Side-chain chemistry at a nanobody interface with ribose-5-phosphate isomerase

A surface that mixes exposed hydrocarbon with charged and polar groups sets a binder two tasks: to cover the nonpolar patches, and to replace the hydrogen bonds lost as water is displaced. The site considered here, on ribose-5-phosphate isomerase from the Patescibacteria group, is such a surface, formed from helices, a strand and loops.

The target sequence is: MKIYLASDHGGYYLKEEIKNHLKNQGHDVSDFGNTIFDPNDDYTSFVLPLAQKVAKDKRTLGVIFGRSGNGEVIAANKVKDIRAALCLSEKMARRAREHNNANILSLGAEYISPTSAKKIVTAFLKTSFSSAIRHKRRVKAISAYESSHS

The starting nanobody is: EVQLVESGGGLVEAGGSLRLSCVASGLTDDILGMAWFRQVPGQEREFVSHIYWVVGNTYYADSVKGRFTISRDNAKNAMYLQMNELKPDDTAVYYCAAKIPGGGGPYKAGYYDFWGQGTQVTVSS

Predicted complex (target, then binder):
């Protein structure tokens, strides 16, 4: 499983903490930026290329970081086949995976500690899509809408 | 591995224009952004302009703002630098640079992961 990371300056330090944590656990991690703290950067420069990469390969997951995480999740969800979820708890991350087959997790540095973020990311990465018929149907409806209205 | 090839350099009179091209090949799907740098012998490479690949937002050094325009063609994996109102001080070797995930350092030259061979631009008075 390849894991892609991205942040603007608002999520930079949290991204760096999570990047190191995941690498120390032996995960294959690629950082889409920013790799430096730049208070003038724009999250769209990093989040959108990450989302495009995740959309092309079902063996990948993304984790994106911002101040609140809202701008990042909104931008990622504009990319076809992306289901990005802003999660504030382990339970939210498990549900995003189990019920919605989310492929990108958004974290807001304003709302969660690095310790909590590590737990939320772990829950996201370890949880599989339940594949229950009702959840498959709802995910397919989103995909069908995207295909017919692009 | 990304390979970058610059072209379009040459000799031009002050006040004239040139258009530089940089074509990327290899594992180009990972390009996050590209930039132009320039270098006068005996000096460090100087930042000229940067473009982020997906969104297309652009950044310029103060010395070239209003005269130079960076652009890209994602389908051709090409980046361009339109240089107008050229001055003798613009004389340099111009380098194309690319940024991919995982690498990089400070915004200066260390930020970029791959470099072209350079193309000479000479502006006569």
């Amino acid at each position: 499983m390849k894991i892609y990371l991205a942040s603007d300056h608002g999520g930079y330090y949290l991204k760096e903490e999570i990047k190191n944590h995941l690498k120390n656990q032996g995960h294959d991690v690629s950082d889409f930026g920013n790799t430096i703290f730049d208070p003038n950067d724009d999250y769209t420069s990093f989040v959108l290329p990450l989302a495009q990469k995740v959309a092309k390969d079902k063996r990948t997951l993304g984790v994106i970081f911002g101040r609140s995480g809202n701008g990042e999740v909104i931008a990622a969800n504009k990319v076809k086949d992306i289901r990005a979820a802003l999660c504030l708890s382990e339970k939210m991350a498990r549900r995003a995976r189990e019920h919605n087959n989310a492929n990108i997790l958004s974290l807001g540095a304003e709302y969660i500690s690095p310790t909590s973020a590590k737990k939320i990311v772990t829950a996201f990465l370890k949880t599989s899509f339940s594949s229950a018929i009702r959840h498959k149907r709802r995910v397919k409806a989103i995909s069908a809408y995207e295909s017919s209205h692009s | 591995e990304v390979q970058l090839v610059e072209s379009g350099g040459g000799l031009v009179e002050a006040g004239g224009s040139l258009r530089l091209s940089c074509v990327a090949s290899g594992l180009t799907d990972d390009i996050l952004g590209m930039a132009w740098f320039r270098q006068v012998p005996g000096q460090e490479r100087e930042f000229v302009s940067h473009i982020y690949w997906v969104v297309g937002n652009t950044y310029y050094a103060d010395s070239v703002k209003g005269r130079f325009t960076i652009s890209r063609d994602n389908a051709k994996n090409a980046m361009y630098l339109q240089m107008n109102e050229l001055k003798p001080d613009d004389t340099a070797v111009y380098y194309c640079a690319a940024k991919i995930p995982g690498g990089g350092g400070p915004y200066k030259a260390g930020y970029y992961d791959f470099w072209g061979q350079g193309t000479q631009v000479t502006v006569s008075s």

Residues are numbered sequentially along each chain, without an antibody numbering scheme. All structures and binding effects are computed rather than measured, and may be mistaken. Swaps are always in the binder, and each design is compared with the parent sequence, the best found up to that point.

The first design, P101V+Y111H, alters two CDR3 residues of the binder: Pro101, which rests against target Phe32, and Tyr111, which hydrogen-bonds to target Asn34 and lies against Ile36. Per the model, the pair probably lowers affinity sharply. No reliable bound arrangement emerges. Valine lacks proline's backbone constraint and histidine is shorter than tyrosine, so either could be responsible.

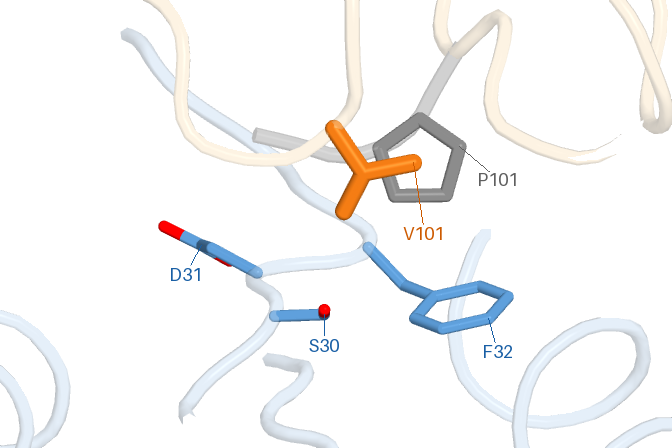
P101V near target Ser30, Asp31 and Phe32, with the old side chain gray, the new one orange and target residues blue. Throughout, dashed lines are the polar contacts of just the one model drawn; a bond that most other predictions lack is treated as absent in the text.

G105V+Y111T changes Tyr111 together with Gly105, which only grazes target Ile36. The thing to know is that it greatly weakens the predicted interaction. The binder's position becomes uncertain. Threonine keeps a hydroxyl but probably cannot reach target Asn34, while valine may restrict a turn that glycine allows.

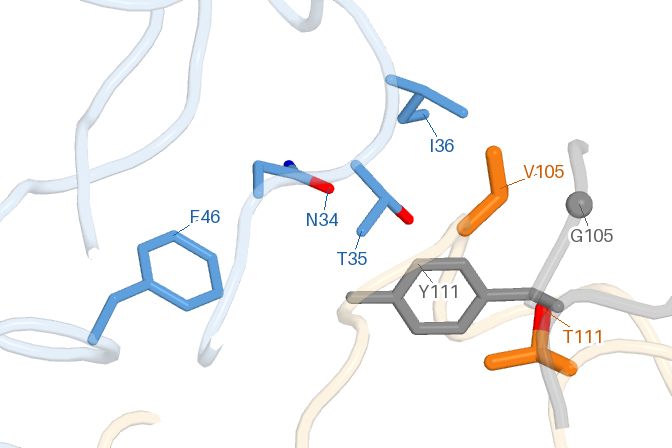
Y111T and G105V with target Asn34, Thr35, Ile36 and Phe46.

L32V+Y52I+Y111G involves Tyr111 and two other packing residues: Leu32 in CDR1, against target Phe32 and Pro49, and Tyr52 in CDR2, against target Ser45 and Phe46. In this variant, the modelled hold on the target is much weaker. No convincing complex results, plausibly because every swap removes bulk from a contact.

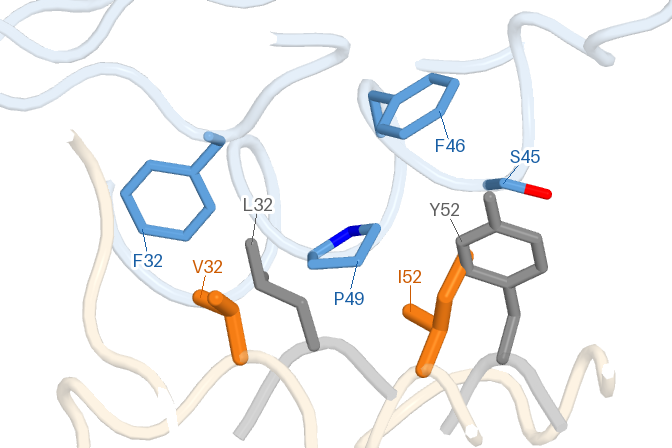
Y52I and L32V with target Phe32, Ser45, Phe46 and Pro49.

P101I+G103D+P106G replaces the proline on target Phe32, along with Gly103 and Pro106, which skim target Thr35 and Ile36 respectively. The computed verdict is greatly reduced binding, with the binding mode unresolved. Removing two prolines and moving a glycine may change the shapes that CDR3 prefers.

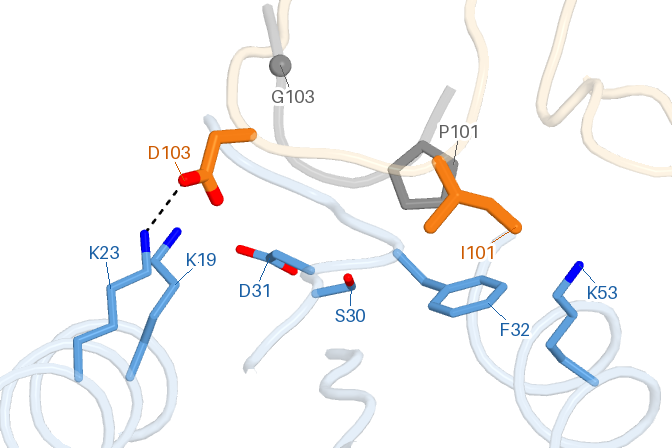
P101I and G103D with target Lys19, Lys23, Ser30, Asp31, Phe32 and Lys53.

N57T+P106S pairs a swap at the peripheral Pro106 with one at Asn57, a CDR2 residue hydrogen-bonded to target Ser45. With these swaps, the binder likely ranks below the parent sequence in predicted binding. Its placement is unreliable. This parent may depend on a hydrogen bond that the shorter threonine makes less readily.

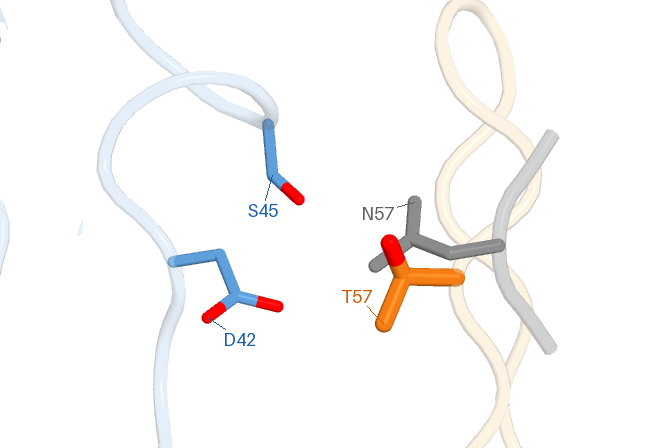
N57T with target Asp42 and Ser45.

P106R+Y107V alters neighbouring residues, of which Tyr107 sits more firmly against target Ile36. The model says the pair substantially weakens the interface, and it offers no dependable complex. A smaller side chain may leave Ile36 less covered in this parent, and arginine brings a charge beside it.

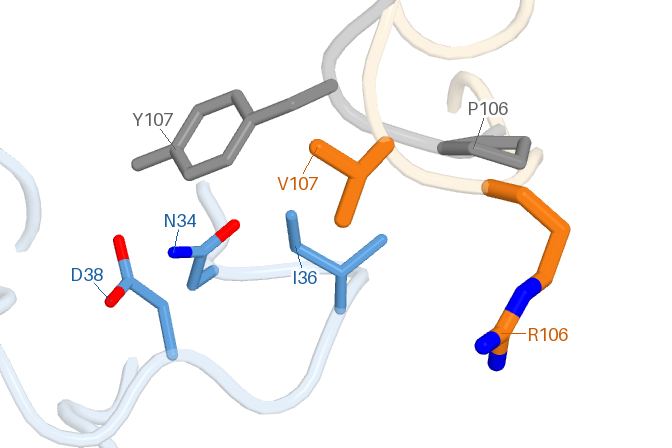
Y107V and P106R with target Asn34, Ile36 and Asp38.

D30A+P101A concerns Asp30 in CDR1, which forms a salt bridge with target Lys53, and the proline on target Phe32. Per the model, it probably lowers affinity by a wide margin. New contacts cannot be assigned, but alanine can neither pair with lysine nor reproduce the proline ring, and either loss could matter.

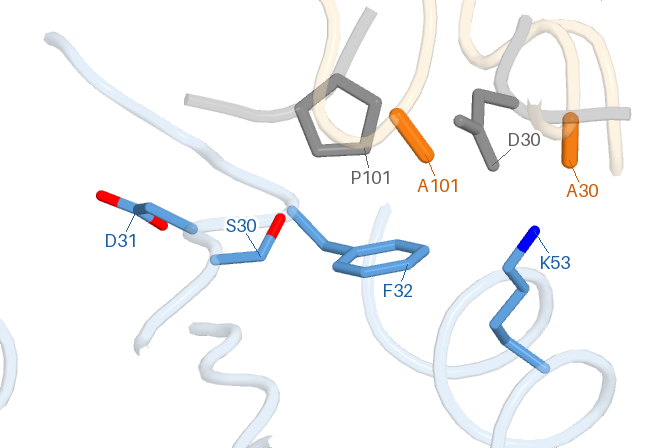
P101A and D30A, laid onto the parent's pose, with target Ser30, Asp31, Phe32 and Lys53.

Y52F+N57T+G103S changes the two CDR2 residues that meet target Ser45, plus the glycine near target Thr35. What matters here is that the predicted interaction weakens. The complex is again ill defined. Phenylalanine preserves the aromatic ring, which may explain why the decline is more moderate than most so far, though the swaps cannot be separated.

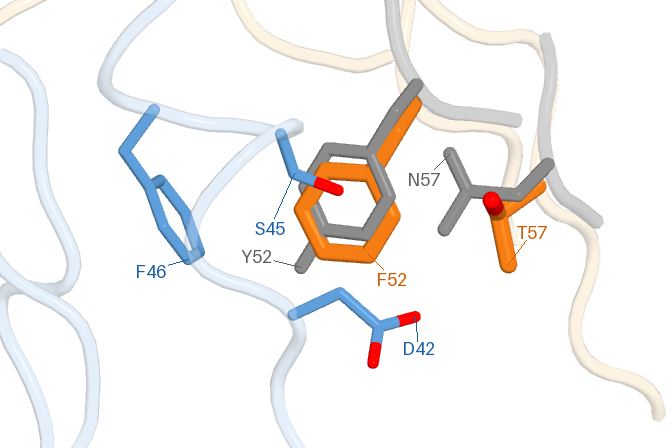
Y52F and N57T with target Asp42, Ser45 and Phe46.

L32F+Y107R replaces the leucine on target Phe32 and Pro49 and the tyrosine on target Ile36. The variant's hold is predicted to be far weaker, and no trustworthy orientation is found. Phenylalanine may crowd a space that fits leucine, while arginine is a doubtful partner for isoleucine.

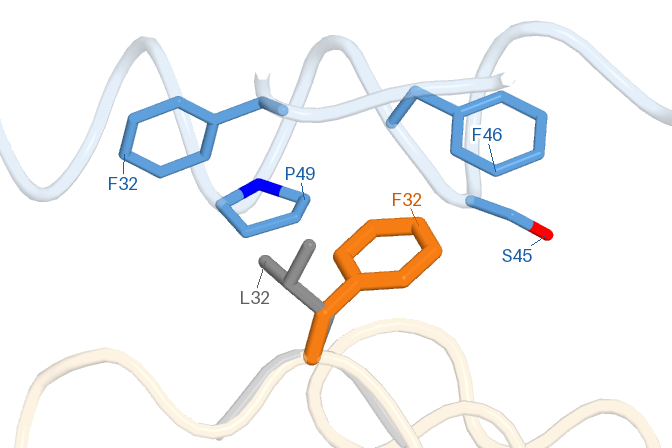
L32F, laid onto the parent's pose, with target Phe32, Ser45, Phe46 and Pro49.

Y59F+G102P+Y111K alters residues that each make a hydrogen bond: Tyr59 to target Asp42, Gly102 through its backbone to the backbone of target Asp31, and Tyr111 to target Asn34. The model's verdict is severely reduced binding, without a settled complex. Phenylalanine has no hydroxyl, proline has no backbone NH, and lysine has no ring, so all of these bonds may be disturbed.

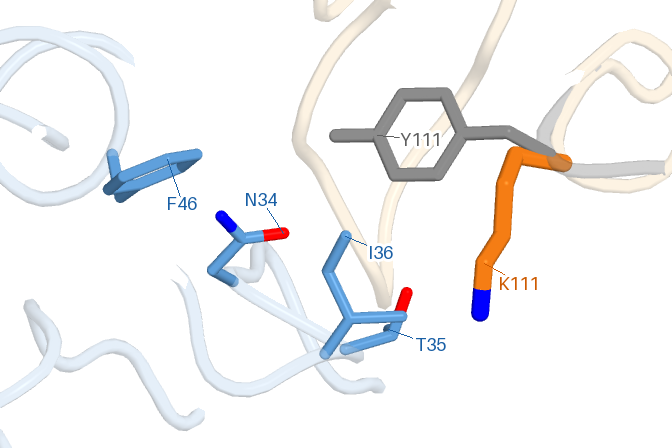
Y111K, laid onto the parent's pose, with target Asn34, Thr35, Ile36 and Phe46.

D29Y+V55P+Y111G changes Asp29, which has no lasting target contact, Val55, which leans on target Thr44, and Tyr111. With this set, predicted binding falls far below that of the parent sequence, and the docking is uncertain. Proline may distort CDR2, but every design lacking Tyr111 has so far fared badly, which makes its loss a likely contributor.

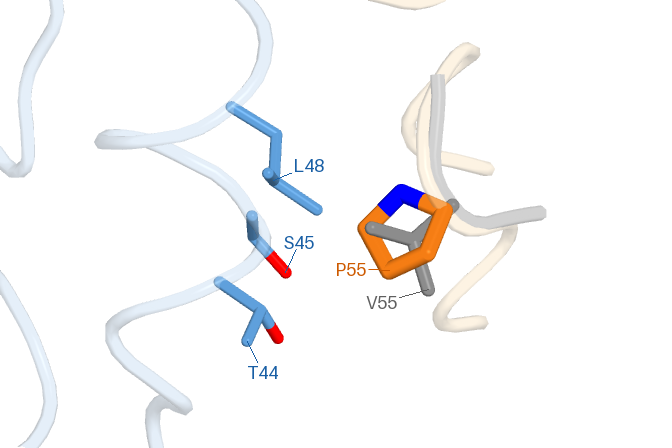
V55P with target Thr44, Ser45 and Leu48.

L32I+Y107E returns to the binder's contacts with target Phe32, Pro49 and Ile36. According to the model, it weakens the interface greatly, leaving no credible placement. Isoleucine matches leucine in size but branches nearer the backbone, and glutamate puts charge by a nonpolar patch; either mismatch might suffice.

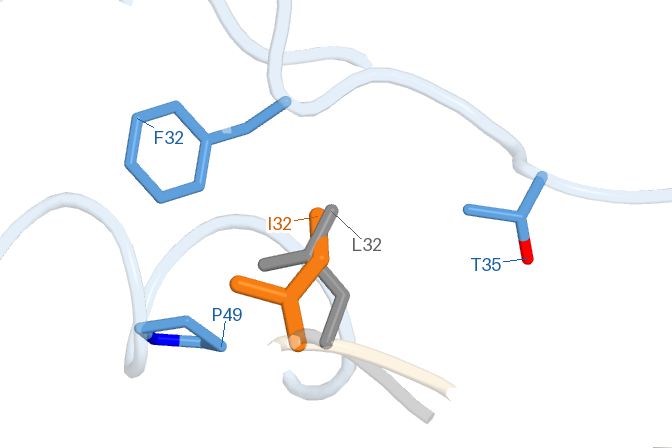
L32I with target Phe32, Thr35 and Pro49.

Y52W+G102Q+G104N alters the tyrosine on target Ser45 and Phe46, the glycine bonded to target Asp31, and Gly104, which has no persistent contact. Per the model, it probably boosts affinity greatly, and it becomes the parent sequence. Trp52 meets the same partners with a larger ring. Gln102 keeps the backbone bond and adds packing against target Thr35, which binder Lys99 now also touches and hydrogen-bonds. Asn104 lies against target Lys23 and hydrogen-bonds to the backbone of His27 and Val29. The gain plausibly reflects a wider interface, with an amide satisfying exposed backbone groups, although no swap is isolated.

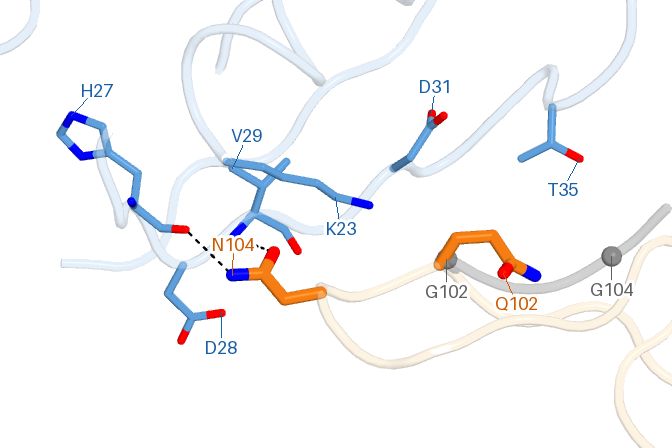
G102Q and G104N with target Lys23, His27, Asp28, Val29, Asp31 and Thr35.

N57T+P106S is now applied to the new parent, in which Asn57 hydrogen-bonds to target Asp42 and Pro106 makes no steady contact. The point to note is that it strengthens the predicted interaction, so both swaps are carried forward. Thr57 only brushes target Asp42 and Ser45, and Ser106 stays clear, so contacts do not explain the gain. The same pair was unfavorable in the starting nanobody, showing that its predicted effect depends on the surrounding sequence.

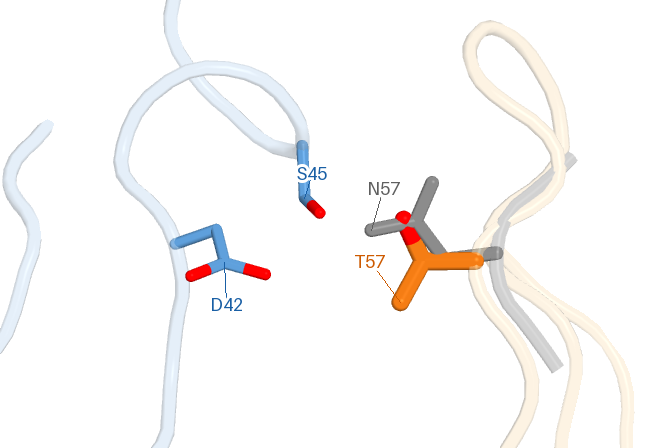
N57T with target Asp42 and Ser45.

N104I+Y111N replaces the asparagine bonded to the backbone of target His27 and Val29, and the tyrosine at target Asn34 and Ile36. In this variant, the computed hold is much weaker, and the binder cannot be placed with confidence. Isoleucine offers no side-chain hydrogen bonds and asparagine has little of tyrosine's reach, so two anchors may be lost together.

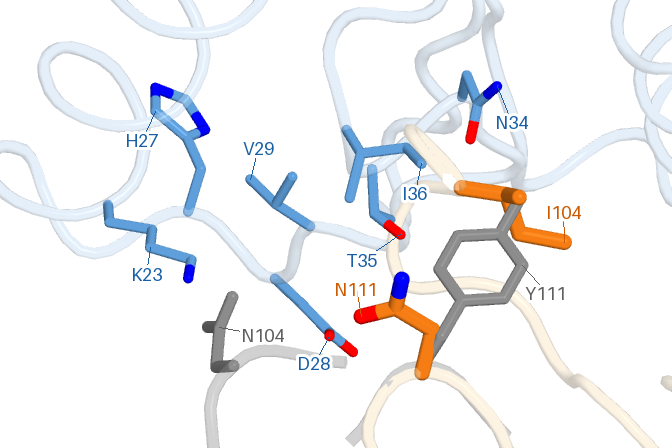
N104I and Y111N, laid onto the parent's pose, with target Lys23, His27, Asp28, Val29, Asn34, Thr35 and Ile36.

W52Y+N104G restores the starting residues at the contact with target Ser45 and Phe46 and at the contact with Lys23, His27 and Val29. The predicted verdict is greatly reduced binding. Tyr52 still packs against the same partners, whereas Gly104 loses the hydrogen bonds and scarcely meets Lys23 and Val29. This points toward Asn104, though the tryptophan may also contribute. Gln102 is still present, so it appears insufficient without them.

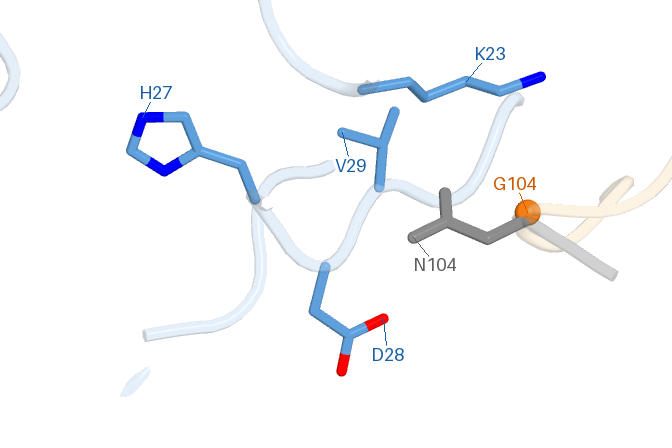
N104G with target Lys23, His27, Asp28 and Val29.

Y59H+Y107P changes two residues that are marginal in this parent: Tyr59 merely grazes target Asn40, Asp41 and Asp42, and Tyr107 has no steady partner. With these swaps, the binder likely ranks above the parent sequence in predicted binding, and both are kept. Neither new residue makes a lasting target contact. Proline may steady CDR3 now that the tyrosine no longer covers Ile36, but the contacts themselves give no explanation.

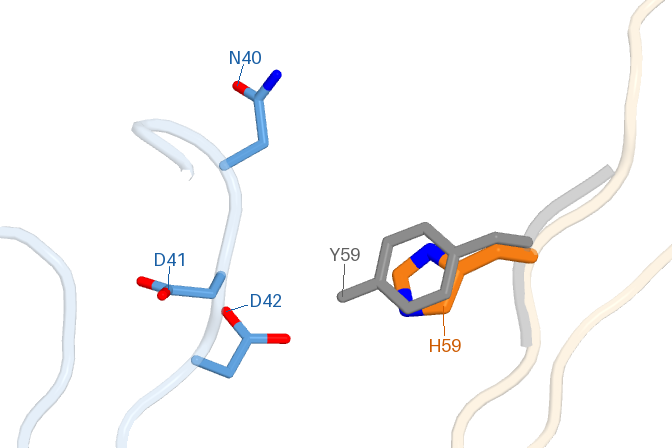
Y59H with target Asn40, Asp41 and Asp42.

P101Y+N104K replaces the proline on target Phe32 and the asparagine beside target Lys23. The model indicates a much weaker interface and yields no reliable complex. Tyrosine may be too bulky or leave the loop too free, while lysine gives up the amide and brings a positive charge near Lys23.

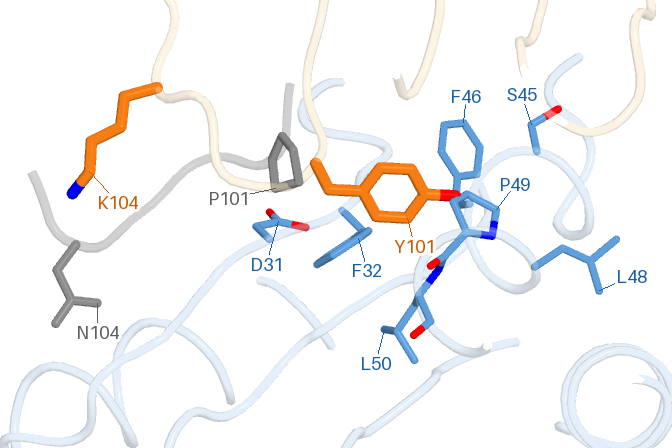
P101Y and N104K, laid onto the parent's pose, with target Asp31, Phe32, Ser45, Phe46, Leu48, Pro49 and Leu50.

The best design overall therefore carries Y52W+N57T+Y59H+G102Q+G104N+P106S+Y107P. It is predicted to bind far better than the starting nanobody, with a confidently modelled interface in which Gln102 also hydrogen-bonds to target Lys19.

Its sequence is: EVQLVESGGGLVEAGGSLRLSCVASGLTDDILGMAWFRQVPGQEREFVSHIWWVVGTTHYADSVKGRFTISRDNAKNAMYLQMNELKPDDTAVYYCAAKIPQGNGSPKAGYYDFWGQGTQVTVSS

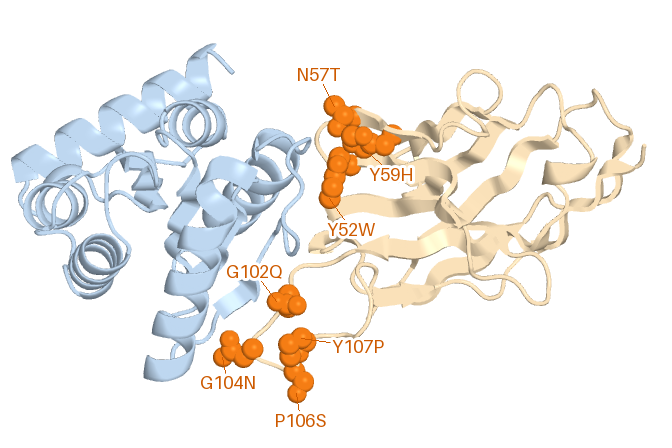
The final complex, with the target pale blue, the binder pale orange and side chains that differ from the start as orange spheres.

For this target, the predictions favor a close-fitting nonpolar center. Binder Leu32 and Pro101 cover target Phe32, a large aromatic at position 52 meets Ser45 and Phe46, and the valines at 54 and 55 lie against Pro49, Gln52 and Thr44. Around this center they favor matched polar groups: binder Asp30 for target Lys53, Lys99 for Thr35, Gln102 for Lys19 and Thr35 with a backbone bond to Asp31, and Asn104 for the backbone of His27 and Val29. Tyr111 supplies both a hydrogen bond to target Asn34 and a ring against Ile36.

Binder positions 57, 59, 106 and 107 appear more adaptable once those contacts are in place. Since swaps always came in groups, the case for any single residue is indirect. Within that limit, the predictions argue against replacing Leu32, Pro101 or Tyr111, putting proline at 102, or giving up the amide at 104.